Substitutions in a minibinder against a Rhizobiaceae DUF982 domain-containing protein

The target is a DUF982 domain-containing protein from Rhizobiaceae.

Target sequence: MSTLVIESDFTVAWKVPVQVRVGRGFVESVRGPEEGLQYLSYRWPVTSGTCYDEARLKCLRALQKRFPCEAARDAFILAAQEARMLAS

Starting binder sequence: SEEKAYEYFDKVEEIIKKIKNAKSEKEAIELLKELIKLIKEFQKYKKENKIPNLFDGVKILTVRMPNKIITLEWDDEGSIILTVKELPKNQ

All structures and binding effects described here are computed estimates, and none has been measured.

1. The starting binder, which is the initial template, receives P52N+K59Q. Its loop residue Pro52 has no persistent target contact, and Lys59, in its first strand, lies against target Phe10. With these substitutions, tighter binding is predicted, and the design becomes the template. Asn52 stays out of contact, while Gln59 packs against target Val12 and hydrogen-bonds to target Lys65, although the salt bridge from binder Glu13 to that lysine is lost. A neutral amide plausibly suits this positive neighbor better than another lysine does, but neither substitution is tested alone.

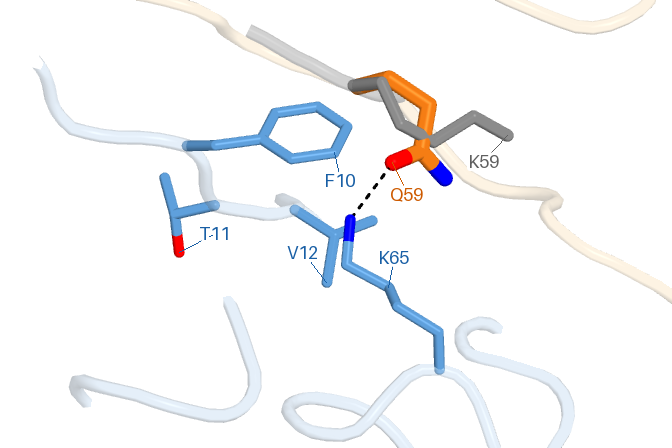
K59Q near target Phe10, Thr11, Val12 and Lys65, with the old side chain in gray, the new one in orange and target residues in blue. Here and below, any dashes link polar atoms that lie close in one sampled model; the text counts only contacts that most of the models share.

2. In I19V+L61S, binder Ile19 in the first helix grazes target Ile6, and Leu61 in the first strand rests on target Phe10. Grafting the pair onto the template loosens its predicted grip. Val19 remains marginal, and Ser61 trades the Phe10 contact for a hydrogen bond to the backbone of target Asp9. That bond probably fails to repay the lost nonpolar packing.

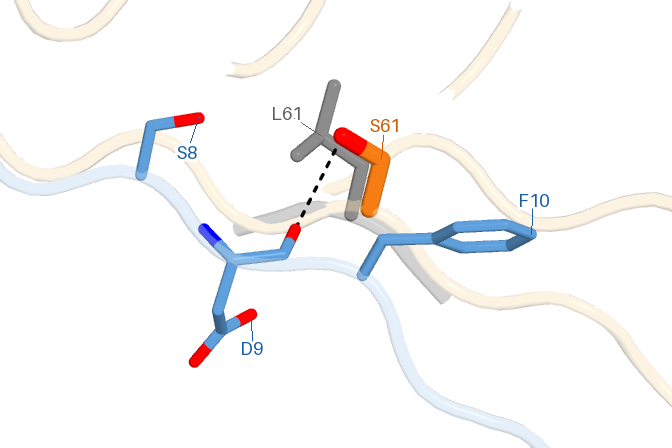
L61S beside target Ser8, Asp9 and Phe10.

3. K23Q+A28V alters binder Lys23 in a loop and Ala28 in the second helix, which only brush target Leu4 and Ile6, respectively. Predicted binding is level with the template, which is retained. Gln23 and Val28 are equally peripheral, which may explain the tolerance.

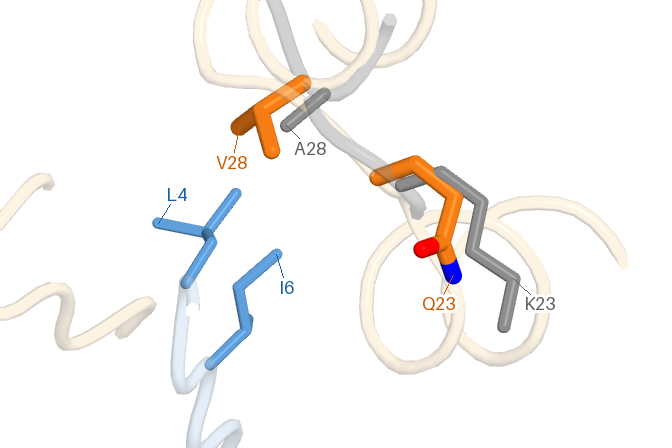
K23Q+A28V near target Leu4 and Ile6.

4. V12P+V58G replaces binder Val12, a first-helix residue in faint contact with target Phe10, and Val58, a strand residue that pairs its backbone with target Ala13 and packs against Ala13 and Lys15. When this design is modeled, the complex is greatly destabilized. Gly58 keeps the backbone bond without the packing, and Pro12 has no persistent target contact. Proline may disrupt the helix, and glycine may slacken the strand.

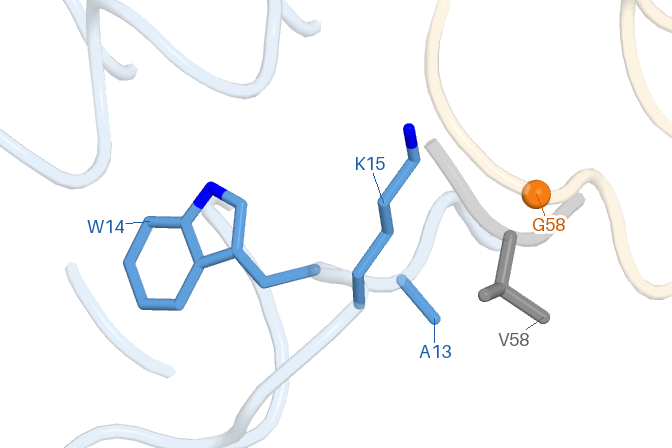
V58G beside target Ala13, Trp14 and Lys15.

5. V63Y+W74Y involves both binder strands: Val63 skims target Ile6 and Glu7, and Trp74 packs against target Phe10. Should these substitutions be made, recognition is expected to continue largely unaltered, so the template stays. Tyr63 settles against target Ile6 and Ser8, whereas the smaller Tyr74 scarcely reaches Phe10. The gain and loss may offset each other.

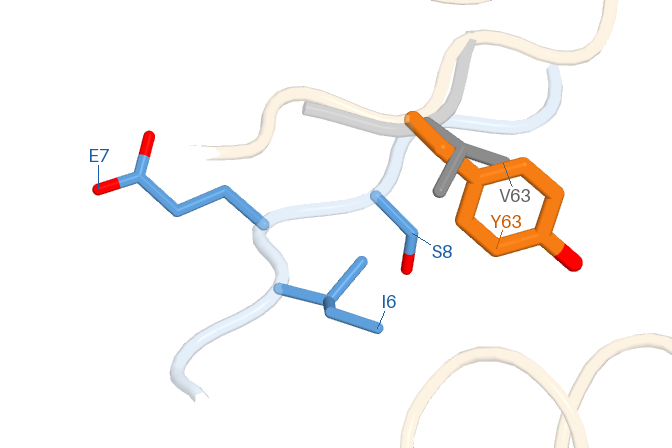
V63Y beside target Ile6, Glu7 and Ser8.

6. L61V+R64K changes binder Leu61, on target Phe10, and Arg64, whose backbone bonds to that of target Glu7. The prediction is for steady binding, and the template is kept. Val61 and Lys64 preserve these interactions. Unlike serine, valine apparently supplies enough nonpolar surface for Phe10.

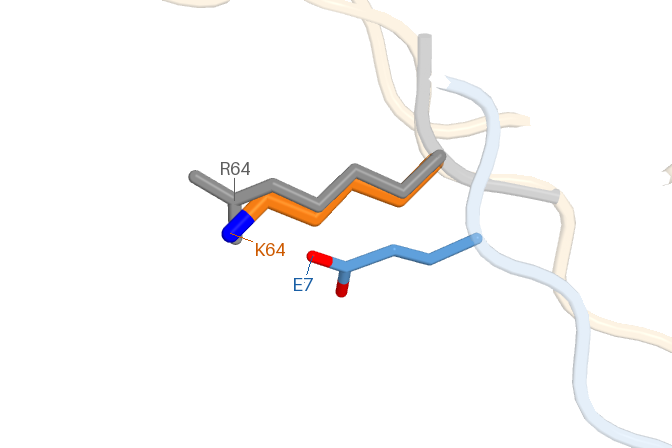
R64K beside target Glu7.

7. In F9W+D56I, binder Phe9 in the first helix contacts target Phe10 and Lys65. The binder's loop residue Asp56 packs against target Pro68 and Cys69 and hydrogen-bonds to the backbone of Cys69 and Glu70. Adding the pair to the template sharply weakens its predicted hold. Trp9 retains the old contacts, but Ile56 engages only Glu70, through packing and a backbone bond. Target Cys69 and Glu70 lie at the start of a helix, where aspartate can cap exposed backbone NH groups, and an isoleucine side chain cannot fill this likely role.

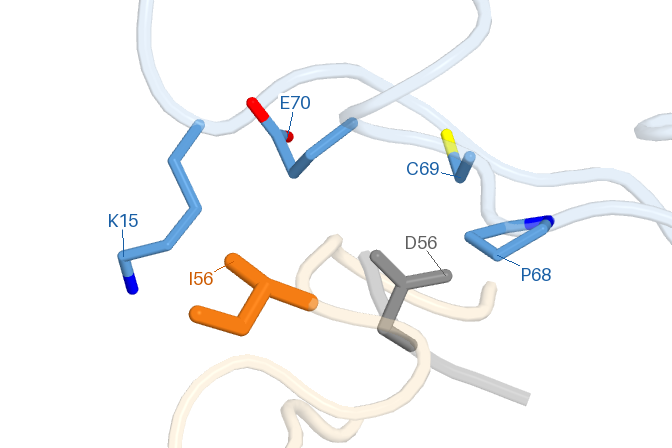
D56I with target Lys15, Pro68, Cys69 and Glu70.

8. F9Q+P66E removes binder Phe9, against target Phe10 and Lys65, and the loop residue Pro66, against target Leu4. Computed binding is flat relative to the template, which stands. Gln9 makes only glancing contact and Glu66 none that persists, suggesting that neither original side chain is essential.

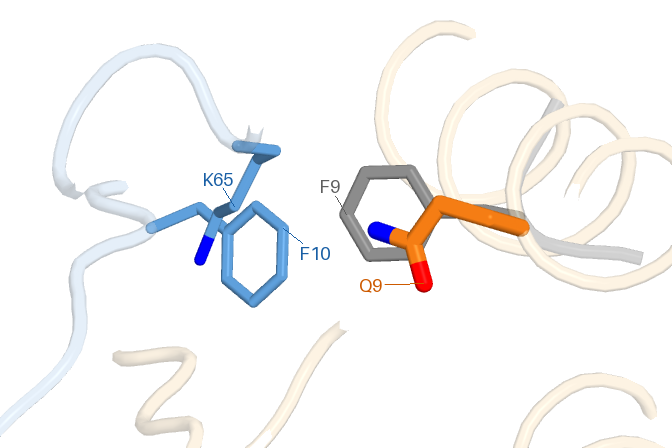
F9Q near target Phe10 and Lys65.

9. E25Q+D56E changes binder Glu25, a second-helix residue grazing target Leu4, and Asp56, bonded to the backbone of target Cys69 and Glu70. The modeled complex is destabilized. Gln25 remains peripheral, while Glu56 loses the hydrogen bonding and merely brushes target Val12 and Cys69. Because the charge at position 56 is conserved, side-chain length probably matters there.

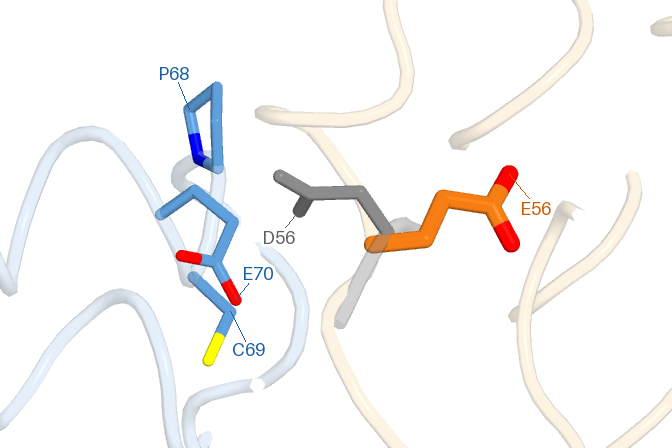
D56E near target Pro68, Cys69 and Glu70.

10. G57R+R64S replaces binder Gly57, a loop residue lightly touching target Val12, Ala13, Cys69 and Glu70, and Arg64, paired with target Glu7. Recognition is predicted to deteriorate severely. Ser64 keeps the backbone pairing. Arg57 packs against target Val12 and Cys69, but binder Phe55 leaves target Lys65 and binder Asp56 leaves target Pro68. The added side chain seems to displace the loop.

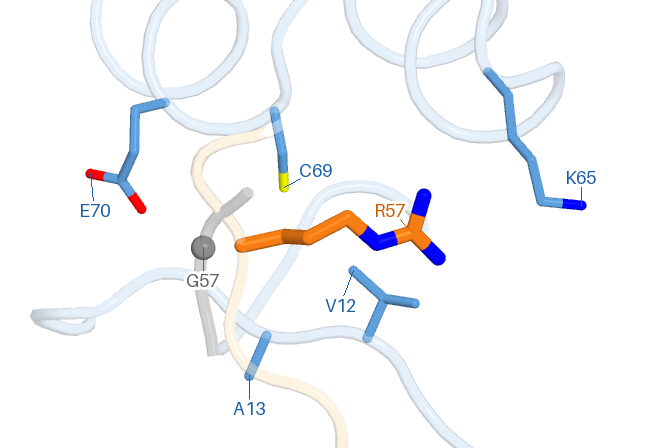
G57R among target Val12, Ala13, Lys65, Cys69 and Glu70.

11. In V12I+Q59G, binder Val12 is at the fringe of target Phe10, and Gln59 engages target Val12 and Lys65. If we introduce both substitutions, the model gives much looser binding. Ile12 has no lasting target contact, and Gly59 only skims target Phe10 and Thr11. Losing the glutamine's packing and hydrogen bond, and making the strand more flexible, are plausible causes.

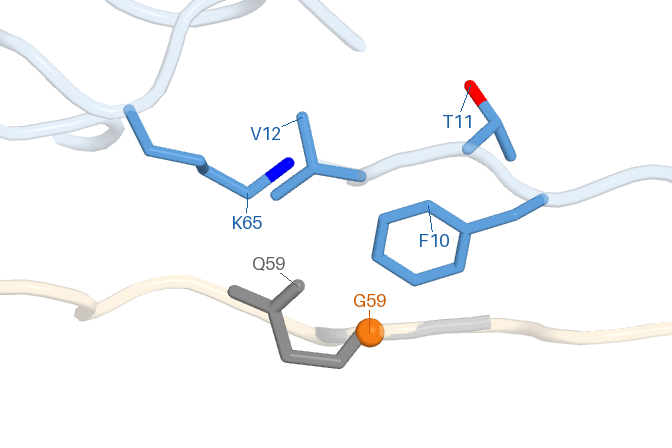
Q59G near target Phe10, Thr11, Val12 and Lys65.

12. G57L+P66A alters binder Gly57, close to target Val12 and Cys69, and Pro66, on target Leu4. Grafted onto the template, the pair greatly loosens the predicted grip. Ala66 has no persistent contact. Leu57 packs against target Cys69, while binder Asp56 loses its bond to that residue and binder Phe55 separates from target Lys65. Since design 8 tolerates the loss of Pro66, crowding at position 57 is the likelier cause.

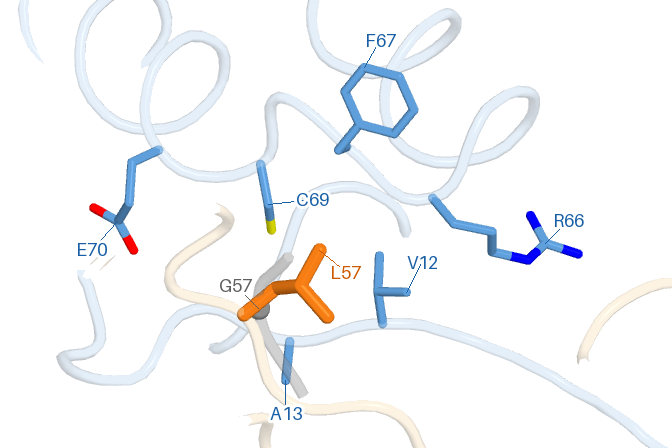
G57L among target Val12, Ala13, Arg66, Phe67, Cys69 and Glu70.

13. I16V+G57F changes binder Ile16, which reaches target Phe10 from the first helix, and Gly57, beside target Val12 and Cys69. Predicted binding falls far below that of the template. Val16 still contacts Phe10. Phe57 packs against target Val12, Lys65 and Cys69, but binder Phe55 and Asp56 lose their packing on Lys65 and Pro68, respectively. The ring appears to gain contacts at its neighbors' expense.

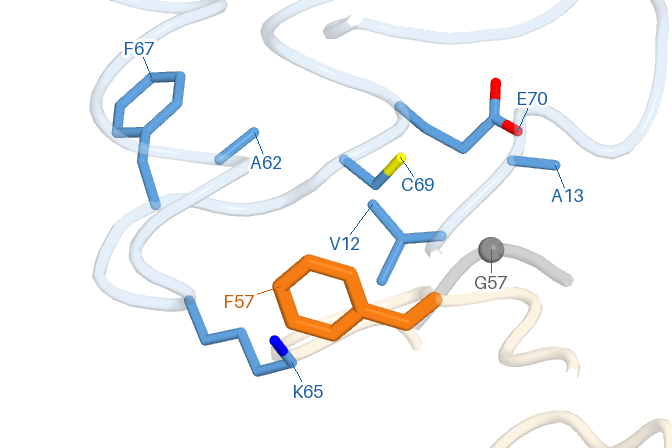
G57F among target Val12, Ala13, Ala62, Lys65, Phe67, Cys69 and Glu70.

14. A22L+G57D substitutes two binder loop residues: Ala22, which brushes target Leu4 and Ile6, and Gly57, near target Val12 and Cys69. Once modeled, the complex is strongly destabilized. Leu22 remains marginal. Asp57 packs against Val12 and Cys69 and forms a salt bridge with target Lys65, while binder Gln59 loses both Val12 and Lys65. Positive, negative, aliphatic and aromatic replacements all accompany large predicted losses, so position 57 probably needs glycine's small size or backbone freedom.

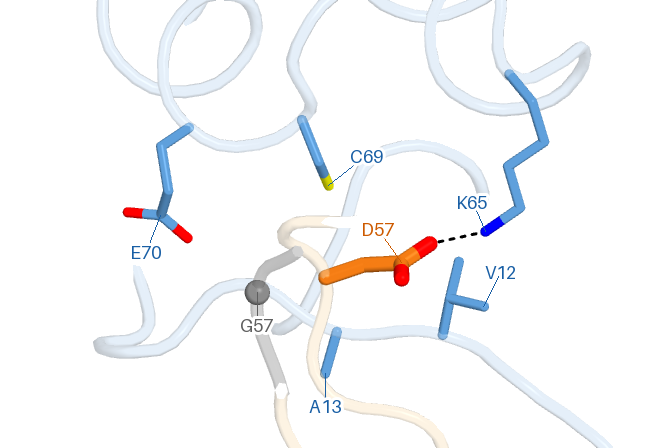
G57D among target Val12, Ala13, Lys65, Cys69 and Glu70.

15. In F9K+N53Y, binder Phe9 lies against target Phe10 and Lys65, and the loop residue Asn53 against target Pro68. Should both be replaced, recognition is expected to improve, and this design becomes the template. Lys9 packs against target Lys65 and hydrogen-bonds to its backbone, Tyr53 rests on Pro68, and binder Phe55 and Gln59 now reach target Phe10. Lysine can donate to a backbone carbonyl and aromatic rings stack well on proline, so either substitution may contribute.

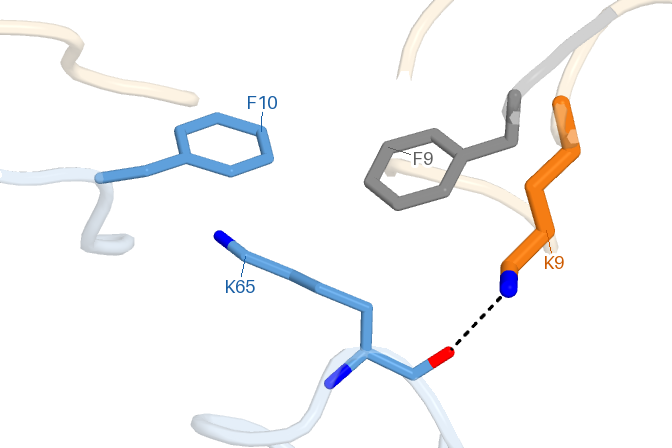
F9K near target Phe10 and Lys65.

16. D56A+L61Q replaces binder Asp56, bonded to target Cys69 and Glu70, and Leu61, on target Phe10. Binding is predicted to be far looser than in the new template. Ala56 scarcely contacts its former partners, and binder Lys9 and Tyr53 release target Lys65 and Pro68. Gln61 still touches Phe10 and hydrogen-bonds to target Ser8 and the Asp9 backbone. Loss of the loop's anchor is a likely cause, though polarity at position 61 may add to it.

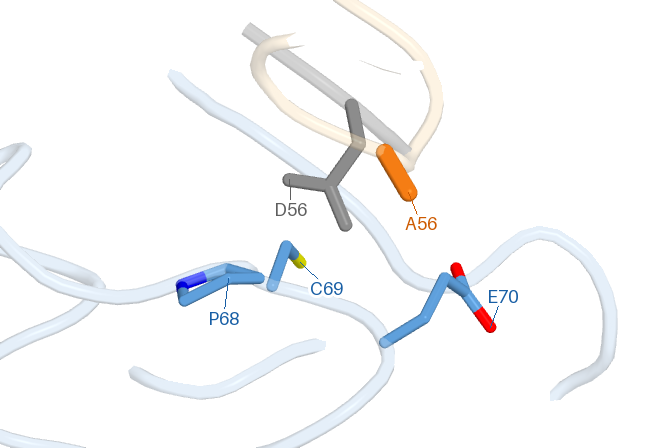
D56A near target Pro68, Cys69 and Glu70.

17. I60Q+L61R alters adjacent binder strand residues: Ile60 packs against target Thr11 and pairs with its backbone, and Leu61 covers target Phe10. Placing both on the template drastically weakens the predicted grip. The model cannot place this binder reliably, so no new contacts can be assigned. Long polar side chains may undermine the strand's nonpolar packing, but this is conjecture.

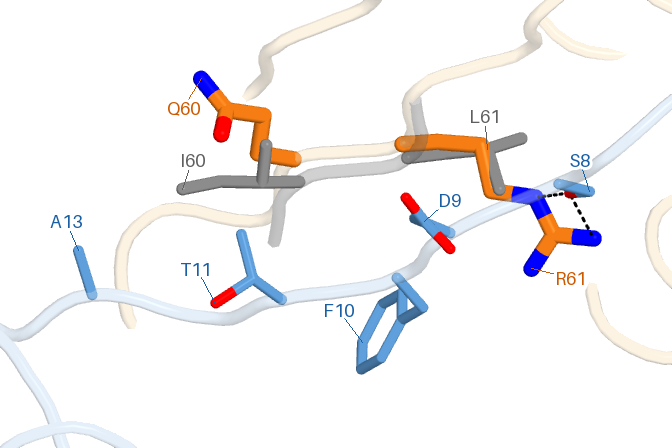
I60Q+L61R with target Ser8, Asp9, Phe10, Thr11 and Ala13.

18. R64Y+E77D changes binder Arg64, paired with target Glu7, and Glu77, a loop residue now only grazing target Lys15. Predicted binding is about even with the template, which is retained. Tyr64 keeps the backbone bond and adds packing on Glu7, while Asp77 stays marginal. Position 64 seems to act mainly through its backbone, which every variant tried there keeps bonded.

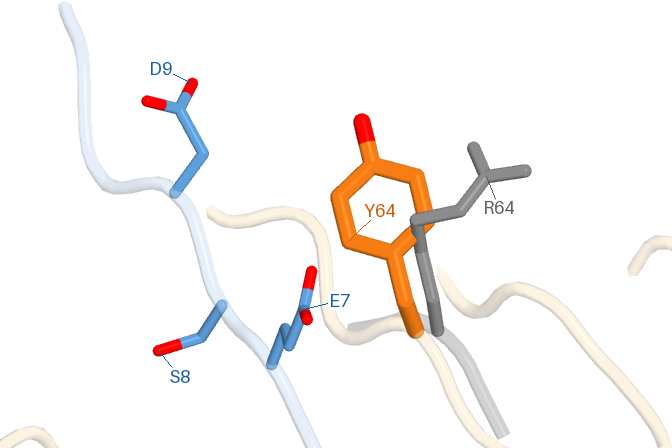
R64Y beside target Glu7, Ser8 and Asp9.

19. D56H+D75E replaces binder Asp56, bonded to target Cys69 and Glu70, and Asp75, a second-strand residue without persistent target contact. In the model, the complex is heavily destabilized. Glu75 gains a salt bridge with target Lys15, but His56 retains only packing on target Pro68. As with the other replacements of Asp56, loss of the putative helix cap is the likely explanation.

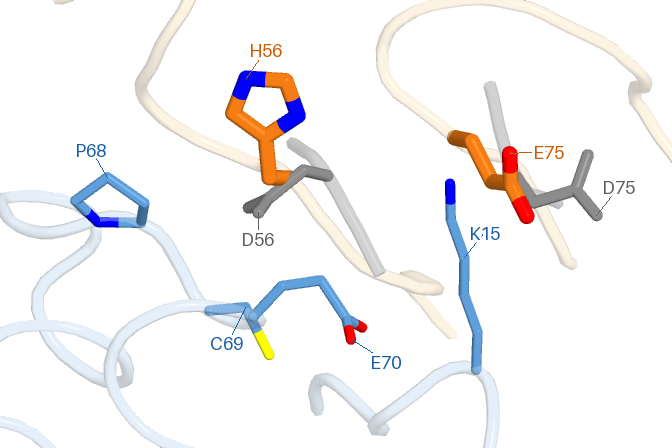
D56H+D75E with target Lys15, Pro68, Cys69 and Glu70.

The best design overall is design 15, which carries F9K+P52N+N53Y+K59Q. It is predicted to bind far better than the starting binder, and its interface is modeled with confidence.

Final binder sequence: SEEKAYEYKDKVEEIIKKIKNAKSEKEAIELLKELIKLIKEFQKYKKENKINYLFDGVQILTVRMPNKIITLEWDDEGSIILTVKELPKNQ

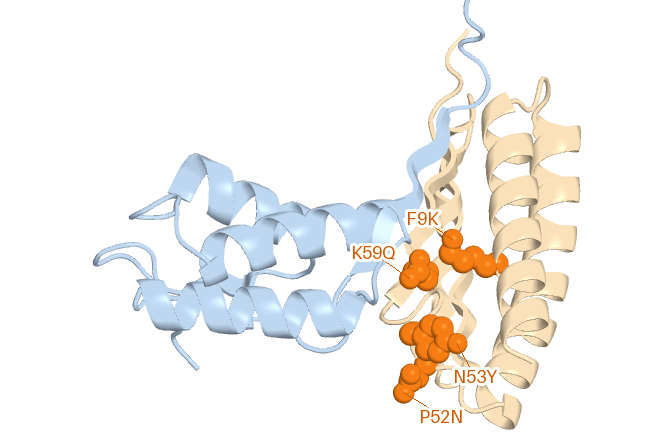
The whole final complex, with the target in pale blue, the binder in pale orange and side chains that differ from the start as orange spheres.

The predictions favor a binder strand that runs along the target's own, with binder Val58, Ile60, Thr62 and Arg64 pairing backbones with target Ala13, Thr11, Asp9 and Glu7, respectively. Target Phe10 is best served by nonpolar cover from binder Ile16, Phe55, Trp74 and a leucine or valine at position 61. In the binder's loop, the short carboxylate of Asp56 is preferred against the backbone of target Cys69 and Glu70, followed by glycine at position 57. Binder Gln59 and Lys9 hydrogen-bonding to target Lys65, and Tyr53 on target Pro68, are also favored, although each was introduced as part of a pair.

The predictions argue against replacing binder Asp56 or Gly57, placing glycine at strand positions 58 or 59, putting proline in the first helix, or making positions 60 and 61 polar. A new salt bridge or hydrogen bond is not expected to compensate for disturbing these sites.